Interviewer: The target is a suppressor of fused domain protein from Micromonosporaceae: MNINAVFDWNARIVTAVAEQSDVGDVVAEDLVTHLESTLGPMEGGWSKTDSGVPLPVQVARFRDAPGQGLTSFVTLGLSNHEVMLSGGRPARAELILSCWNRDRDLGVPALLSVVAGDLIKSAKLPSRGGILGPAGQLFAGSRLSALYFSVPIFFPAEFGAWKGSAPPTILIQLIPITEDEAALVRERGWNEFEDHLERRDPDLFDLRRESSLI

The starting design is a 65-residue minibinder: MNLNNLTLREQIKAQQLGIIKAFAEQFEGDEAERLKIQAKELVDPFISKEEAKEILEDEGIDFDD

Computed backbone of the complex, before any changes:
């Protein structure tokens, strides 16, 4: 499916989600244990819309992860579904997105819920360097319009796979990027884009950052 | 915004090795052989062939077909 032709983040993230302090009751304790060993205690989460409709997955929030002043959001329950890598290998996944505390209320839980729901429906994990979007603003007033799929580059190596599922669950870091950054990936490939990121070192936690290509 | 001493490429490689090891742990047999099999099965499109080769060679394992 051509994400640019059908998908609009604003149209997809129209349902407000309600924060709950007790979301941990719903998922396998082994997954939460794996997350907390790296991210610290789960602070809270989301399992339903404001009107009480269950989300496709839950989303948990972690304070001061990967470091002081940062917030991480992780899906809980995407790993209950097998997804296929493009080589035909089954895998399981959960999504993580990290940002500065000042950006923690910009709607990341709803965004992650939409993306996880799409992955459950397609049953496919994007390829190396895969992108969702660009399709309008991810966050109000932000130039970020697409999501780059990566390994959890901000975390220790043991974080990236949860061994409590079969096959293991891969933790996927979603990195918000701008339209011209997405174009760079599509036109020049993930290898060139990752060289660019290493050279320019943009603030990937800033959900209102400017393009690294300017 | 580098939160550790690793470059982006080094952090990606470390994570990819961790993932390969997690998959390999679900199987029995010689460790080097299990790592080769799992790295190969995660190549294309999740881990590039070049990345898998570098990762395994750093572990002392020959990844050629």
């Amino acid at each position: 499916m051509n994400i640019n032709a059908v998908f609009d983040w604003n149209a997809r993230i129209v349902t407000a989600v309600a924060e709950q302090s007790d979301v941990g009751d719903v998922v396998a304790e082994d997954l939460v244990t794996h997350l907390e060993s790296t991210l610290g205690p789960m602070e809270g989460g989301w399992s339903k819309t404001d009107s009480g409709v269950p989300l496709p997955v839950q989303v948990a929030r972690f304070r001061d992860a990967p470091g002081q002043g940062l917030t991480s959001f992780v899906t809980l329950g995407l790993s209950n579904h097998e997804v296929m890598l493009s080589g035909g290998r089954p895998a399981r996944a959960e999504l993580i997105l990290s940002c500065w505390n000042r950006d923690r209320d910009l709607g990341v839980p709803a965004l992650l819920s939409v993306v996880a729901g799409d992955l459950i429906k397609s049953a496919k994990l994007p390829s190396r360097g895969g992108i969702l979007g660009p399709a309008g603003q991810l966050f109000a007033g932000s130039r970020l319009s697409a999501l780059y799929f990566s390994v959890p580059i901000f975390f220790p190596a043991e974080f990236g796979a949860w061994k409590g599922s079969a096959p293991p669950t891969i933790l996927i870091q979603l990195i918000p990027i701008t339209e011209d950054e997405a174009a760079l990936v599509r036109e020049r490939g993930w290898n060139e884009f990752e060289d660019h990121l290493e050279r320019r070192d943009p603030d990937l936690f800033d959900l209102r950052r400017e393009s690294s290509l300017i | 915004m580098n939160l550790n001493n690793l470059t982006l490429r080094e952090q990606i490689k470390a994570q990819q090795l961790g993932i390969i090891k997690a998959f390999a742990e679900q199987f029995e047999g010689d460790e080097a052989e299990r790592l080769k099999i799992q790295a190969k099965e995660l190549v294309d499109p999740f881990i590039s062939k070049e990345e898998a080769k570098e990762i395994l060679e750093d572990e002392g394992i020959d990844f050629d077909d």

Where do they meet?

Designer: The binder's first helix lies along target loops around Ile153 and Pro168, with one end by the acidic helix carrying Glu194. Its second helix and the following loop reach target Arg89, Leu85 and Arg128. All structures and binding effects here are computed predictions and may be mistaken.

Interviewer: Do the binder mutations Gln15 to Thr and Ser48 to His hurt or help?

Designer: They hurt predicted binding badly, leaving no reliable pose. Gln15 hydrogen-bonds to the target backbone at Pro152, Phe155, Pro156 and Gly160, and Ser48 rests on target Trp190. Branched Thr may fit poorly, or His may be too bulky.

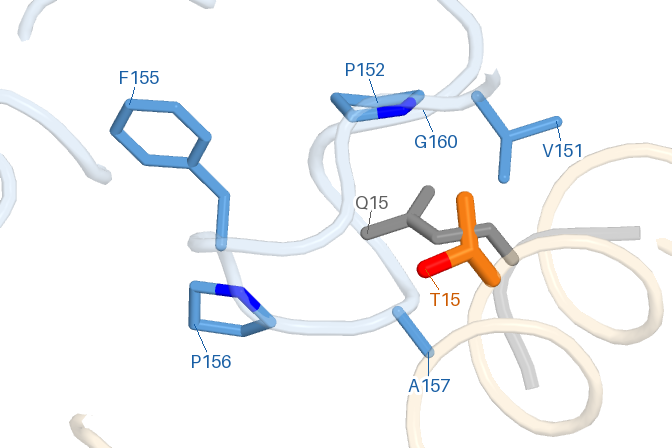
Gln15 to Thr by target Pro152, Phe155 and Gly160, with the old side chain gray, the new orange and target residues blue. Only one of the repeated predictions is pictured each time, with dashes for its possible hydrogen bonds; the text goes by what most predictions agree on, which may be fewer bonds.

Interviewer: Verdict on Leu8 to Val, Gln11 to Asn and Ala22 to Gly?

Designer: Strongly detrimental, with no dependable complex predicted. In the parent, the best design so far, Leu8 and Gln11 both touch target Ile153, and Ala22 meets Lys163 and Pro168. Shortening all three probably leaves gaps.

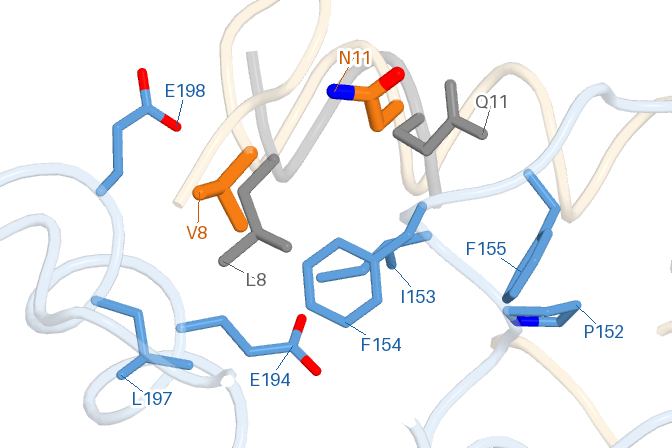
Leu8 to Val and Gln11 to Asn near target Ile153, Phe155 and Leu197.

Interviewer: Can Ala14 to Ser with Phe46 to Tyr be regarded as beneficial?

Designer: No, it is predicted to be detrimental. Position 14 only grazes target Ala157 either way. Tyr46 keeps Phe's contacts with target Leu85, Ile170 and Ile172 and adds Leu125 and Arg128. Those gains don't explain the decline, though a hydroxyl may be unwelcome among hydrophobic residues.

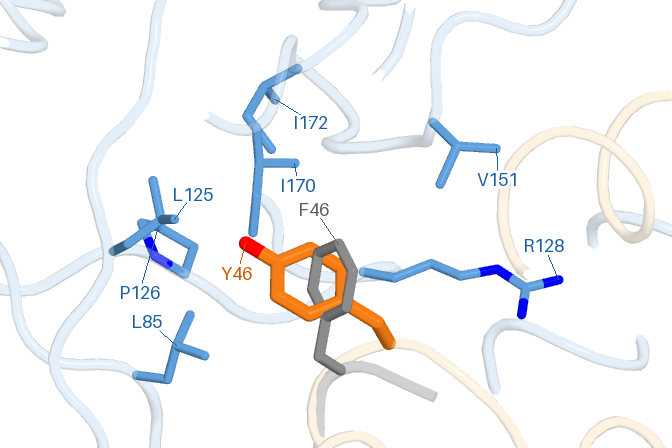
Phe46 to Tyr among target Leu85, Leu125, Ile170 and Ile172.

Interviewer: What happens with Thr7 to His and Phe23 to Met?

Designer: Predicted binding drops sharply. Phe23 lies against target Arg89, Pro167, Pro168 and Ile170, whereas Met keeps only Pro168. His7 gives up just a faint touch on target Glu198, so losing the flat ring seems the likelier cause.

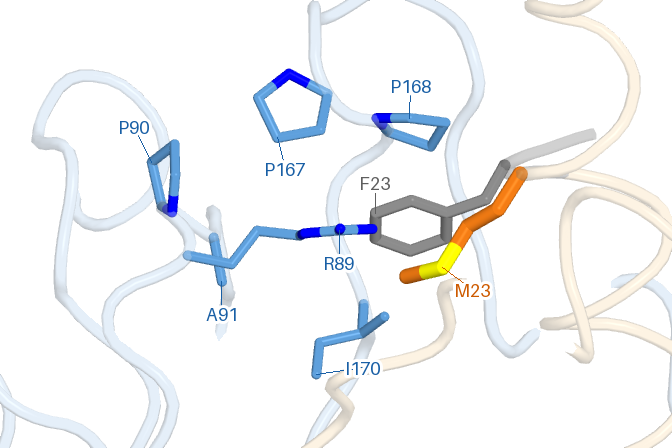
Phe23 to Met beside target Arg89, Pro167, Pro168 and Ile170.

Interviewer: How would you describe the impact of Gln16 to Glu, Phe23 to Met and Ser48 to Ala?

Designer: Very negative, most likely, as the model finds no convincing pose. Gln16 is peripheral, but the ring at 23 goes again and the residue against target Trp190 changes too.

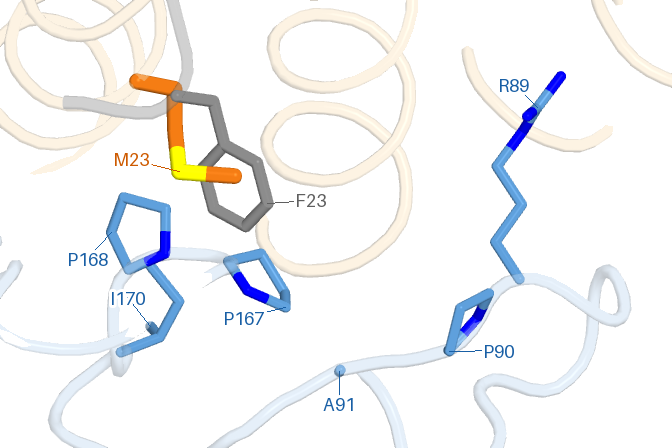
Phe23 to Met near target Pro167, Pro168 and Ile170.

Interviewer: Do Ala14 to Glu, Phe23 to Tyr and Pro45 to Ala hurt or help?

Designer: They help in the prediction, and this variant becomes the parent. Tyr23 preserves the ring's contacts, while Glu14 stays marginal. Ala45 keeps the backbone hydrogen bond to target Arg128, adds one to Ser86 and touches Leu85. Replacing proline frees a backbone NH and may let the loop settle, though the three mutations share the credit.

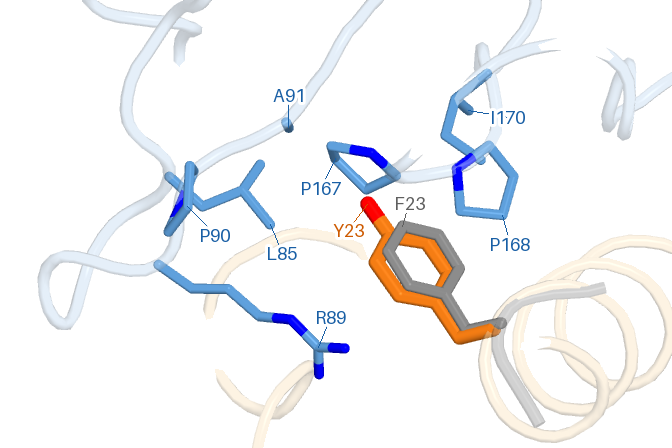
Phe23 to Tyr beside target Arg89, Pro167, Pro168 and Ile170.

Interviewer: Verdict on Arg9 to His, Gln16 to Trp and Phe46 to Gln?

Designer: Heavily detrimental, by prediction. Arg9 forms salt bridges with target Glu194 and Asp195 and hydrogen-bonds to Asn191. Shorter, mostly neutral His manages only a hydrogen bond to Asp195. Gln46 abandons the hydrophobic patch, and Trp16's contact with target Val151 apparently cannot compensate.

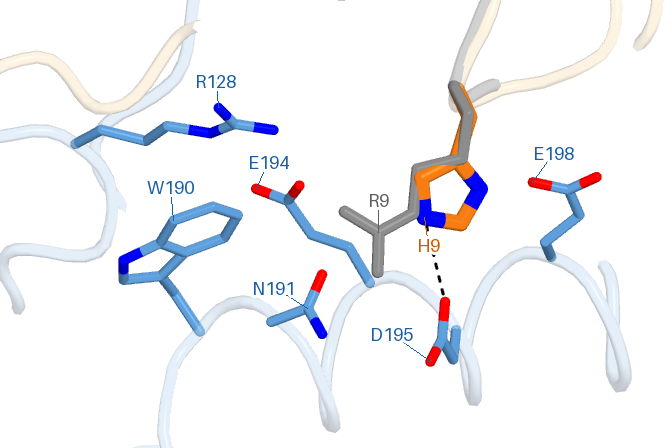
Arg9 to His near target Asn191, Glu194 and Asp195.

Interviewer: Can Tyr23 to Pro, Leu42 to Met and Phe46 to Ile be considered beneficial?

Designer: No, they are predicted to be very detrimental, with no trustworthy pose. Leu42 hardly meets the target, but both rings near target Ile170 disappear, and proline probably disrupts the first helix.

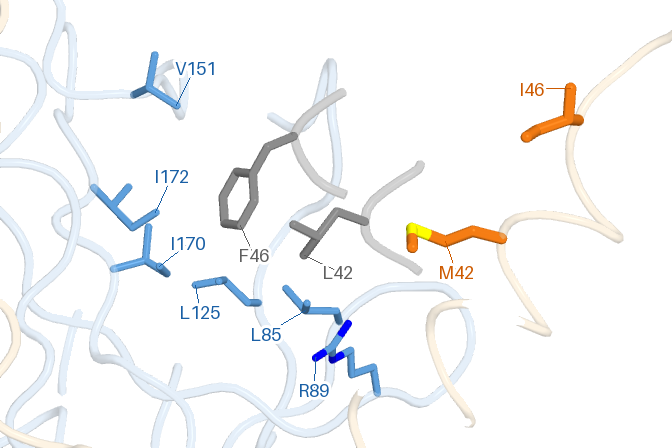
Phe46 to Ile and Leu42 to Met, overlaid on the parent's pose near target Leu85 and Ile170.

Interviewer: What happens with Thr7 to Ala, Ile12 to Trp and Phe46 to Glu?

Designer: Binding likely falls steeply, and the modelled placement becomes uncertain. Ala7 cannot keep Thr's hydrogen bond to target Glu198, Trp12 may crowd Val151 where Ile fits, and Glu46 would bring charge into a hydrophobic patch.

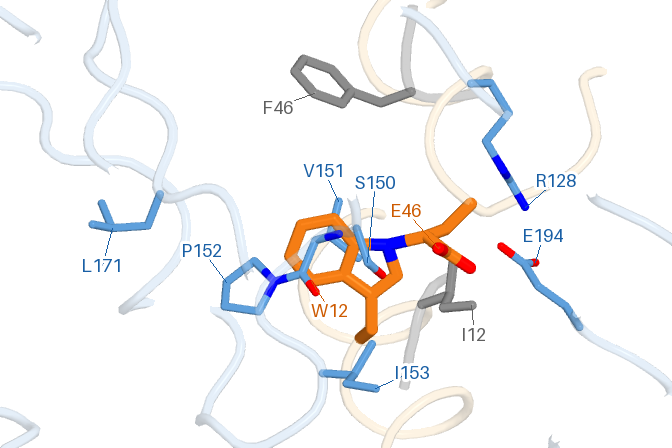
Ile12 to Trp and Phe46 to Glu, overlaid on the parent's pose near target Arg128, Val151 and Ile153.

Interviewer: And the impact of Phe46 to Leu with Ile47 to Met?

Designer: Positive, most likely, and both carry forward into the new parent. Leu46 keeps only target Ile170 of Phe's partners, and position 47 still just brushes Arg128. Binder Tyr23 also loses target Arg89. The contacts don't account for this gain.

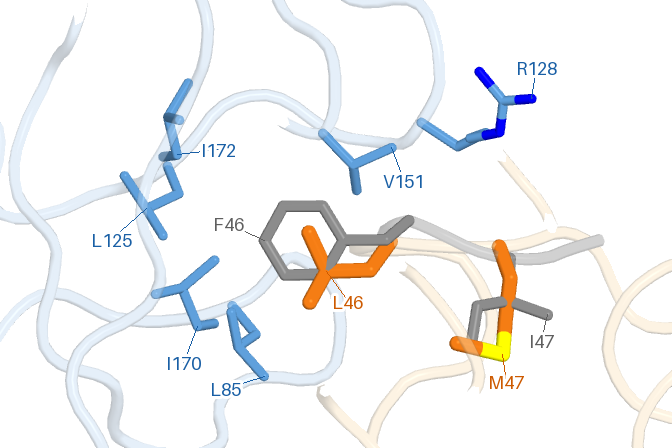
Phe46 to Leu and Ile47 to Met near target Leu85, Arg128 and Ile170.

Interviewer: Do Arg9 to Tyr, Ile19 to Gly and Tyr23 to Trp hurt or help?

Designer: They are predicted to hurt severely, and no credible pose emerges. Tyr9 cannot form Arg's salt bridges, Gly19 removes the side chain against target Ile170, and Trp23 may be too large beside Pro167 and Pro168.

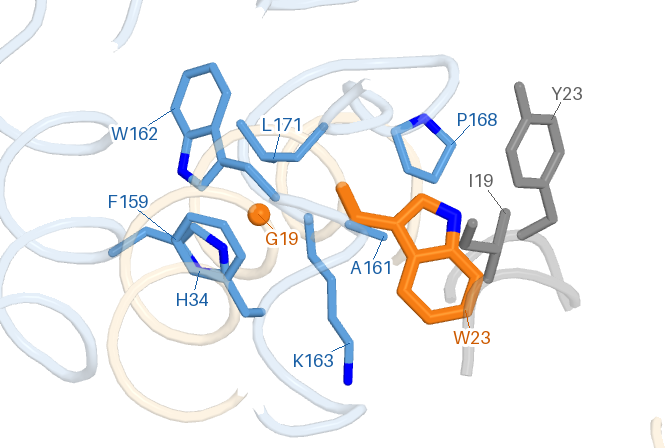
Tyr23 to Trp and Ile19 to Gly, overlaid on the parent's pose near target Lys163 and Pro168.

Interviewer: Verdict on Glu14 to Ala, Gln16 to Arg and Glu41 to Lys?

Designer: Strongly detrimental in the model, which cannot place the binder reliably. Lys41 replaces a salt bridge to target Arg89 with a like charge, and Arg16 adds another near Arg128. Repulsion is a plausible cause, since position 14 hardly participates.

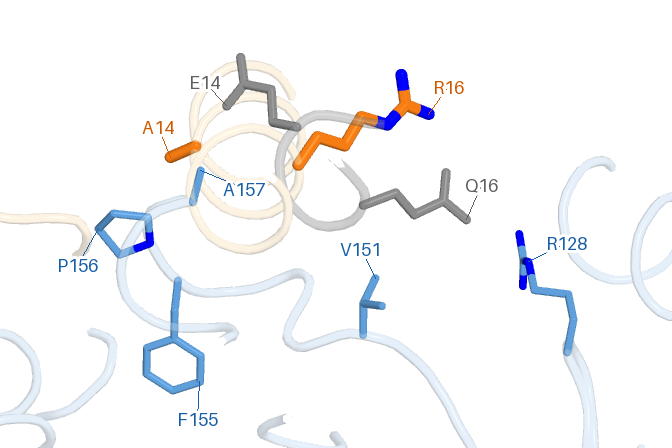
Gln16 to Arg and Glu14 to Ala, overlaid on the parent's pose near target Arg128 and Ala157.

Interviewer: Can Arg9 to Ile, Glu41 to Asp and Glu51 to Lys be regarded as beneficial?

Designer: No, the prediction is far poorer, without a settled pose. All three parent residues form salt bridges. Ile9 has no charge, Asp41 may fall short of target Arg89, and Lys51 would repel Glu51's partner, target Arg128.

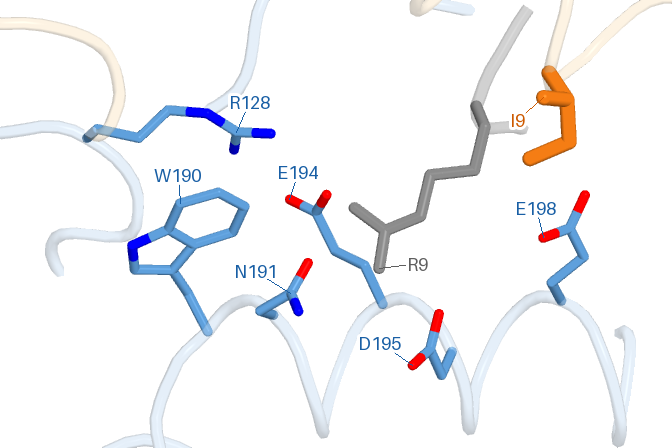
Arg9 to Ile, overlaid on the parent's pose near target Asn191, Glu194 and Asp195.

Interviewer: What happens with Arg9 to Lys, Glu41 to Lys and Leu42 to Phe?

Designer: Binding likely goes down a long way, with no firm pose predicted. Lys9 keeps the charge but lacks Arg's forked hydrogen-bonding group, and Phe42 adds bulk near target Leu85. Lys41 again faces target Arg89, so Lys9 cannot be judged separately.

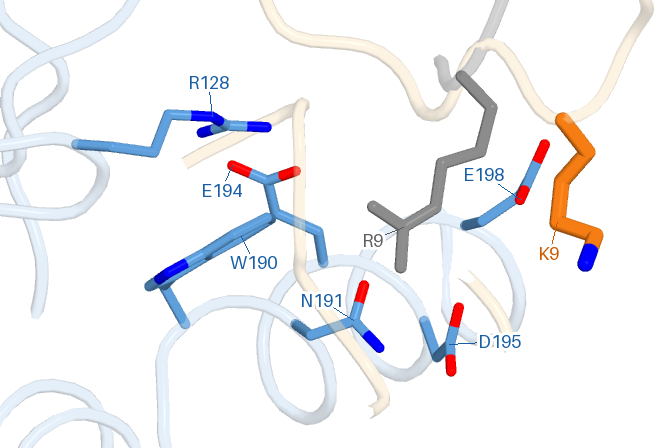
Arg9 to Lys, overlaid on the parent's pose near target Asn191, Glu194 and Asp195.

Interviewer: How would you describe the impact of Thr7 to Ser, Gln15 to Ala and Gln26 to Gly?

Designer: Negligible, most likely, so the parent stays. Hydrogen bonds vanish at all three positions, including Gln26's to target Ser165. Ala15 still touches target Val151 and Pro152, while binder Ile19 gains Val151 and Gly160, which may offset the losses.

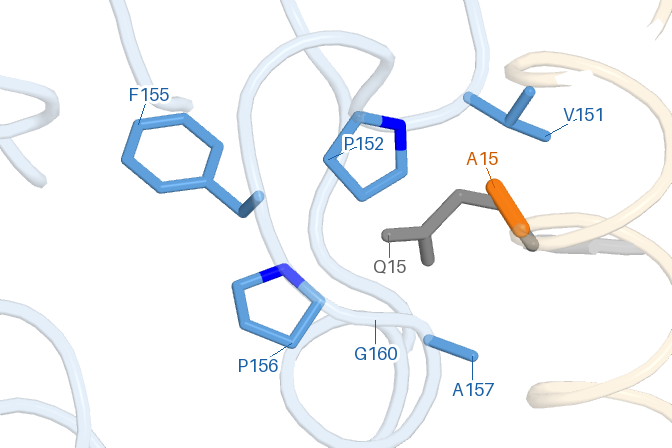
Gln15 to Ala beside target Val151, Pro152 and Gly160.

Interviewer: Do Gln15 to Ala and Asp30 to Ser hurt or help?

Designer: Neither, by prediction, and they are not kept. Position 30 makes no lasting target contact, and binder Ile19 again reaches target Gly160. Gln15's hydrogen bonds look dispensable, so their loss alone probably doesn't explain the earlier Thr15 variant.

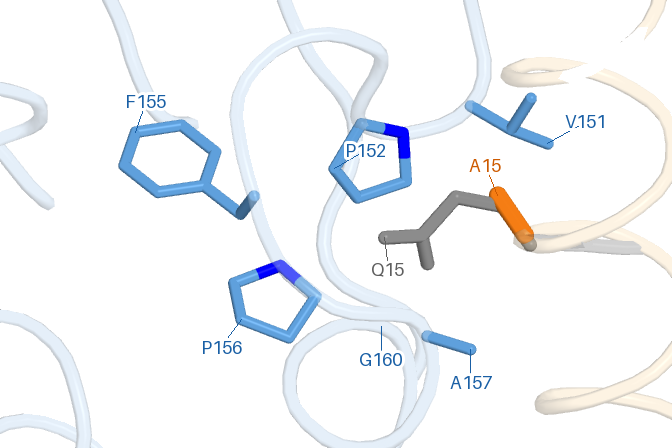
Gln15 to Ala near target Pro152, Phe155 and Pro156.

Interviewer: Verdict on Ser48 to Arg with Glu51 to Ala?

Designer: Very detrimental in the prediction, with no well-defined complex. Both parent residues rest on target Trp190. Ala51 removes the salt bridge to target Arg128, while Arg48 brings bulk and a potentially repelling charge.

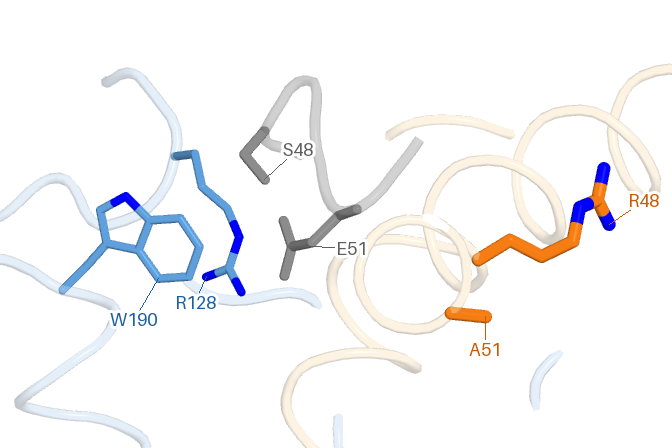
Ser48 to Arg and Glu51 to Ala, overlaid on the parent's pose near target Arg128 and Trp190.

Interviewer: Which design comes out best overall?

Designer: The one carrying Ala14 to Glu, Phe23 to Tyr, Pro45 to Ala, Phe46 to Leu and Ile47 to Met. It is predicted to bind far better than the start, with a confidently modelled interface: MNLNNLTLREQIKEQQLGIIKAYAEQFEGDEAERLKIQAKELVDALMSKEEAKEILEDEGIDFDD

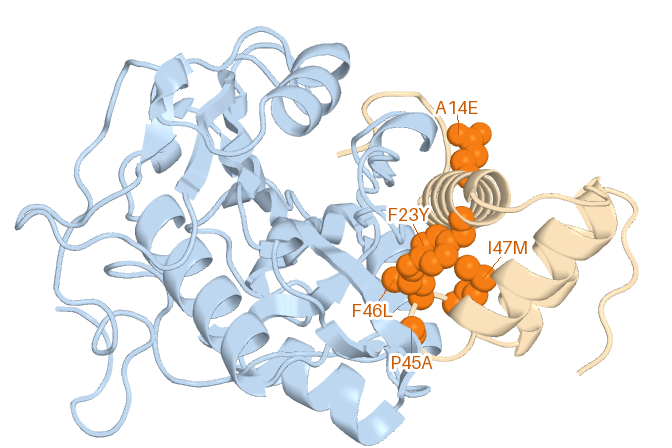
The final complex, with the target pale blue, the binder pale orange and side chains that differ from the start as orange spheres.

Interviewer: What does this target want from a binder?

Designer: The predictions favor hydrophobic binder residues Leu8, Ile12 and Ile19 along target Ile153, Val151 and Ile170, with Phe or Tyr at 23 against Pro167 and Pro168. They favor matched charges: binder Arg9 to target Glu194 and Asp195, Glu41 to Arg89, and Glu51 to Arg128. In the binder's loop, they favor Ala45 for backbone bonding, Leu46 alongside Met47, and Ser48 against target Trp190. Position 15 accepts Gln or Ala.

They argue against positive charges facing the target's arginines, polar groups at 46, losing the ring at 23, and proline or glycine in the middle of the first helix's binding face. Because mutations always come in groups, each single-position preference remains an inference.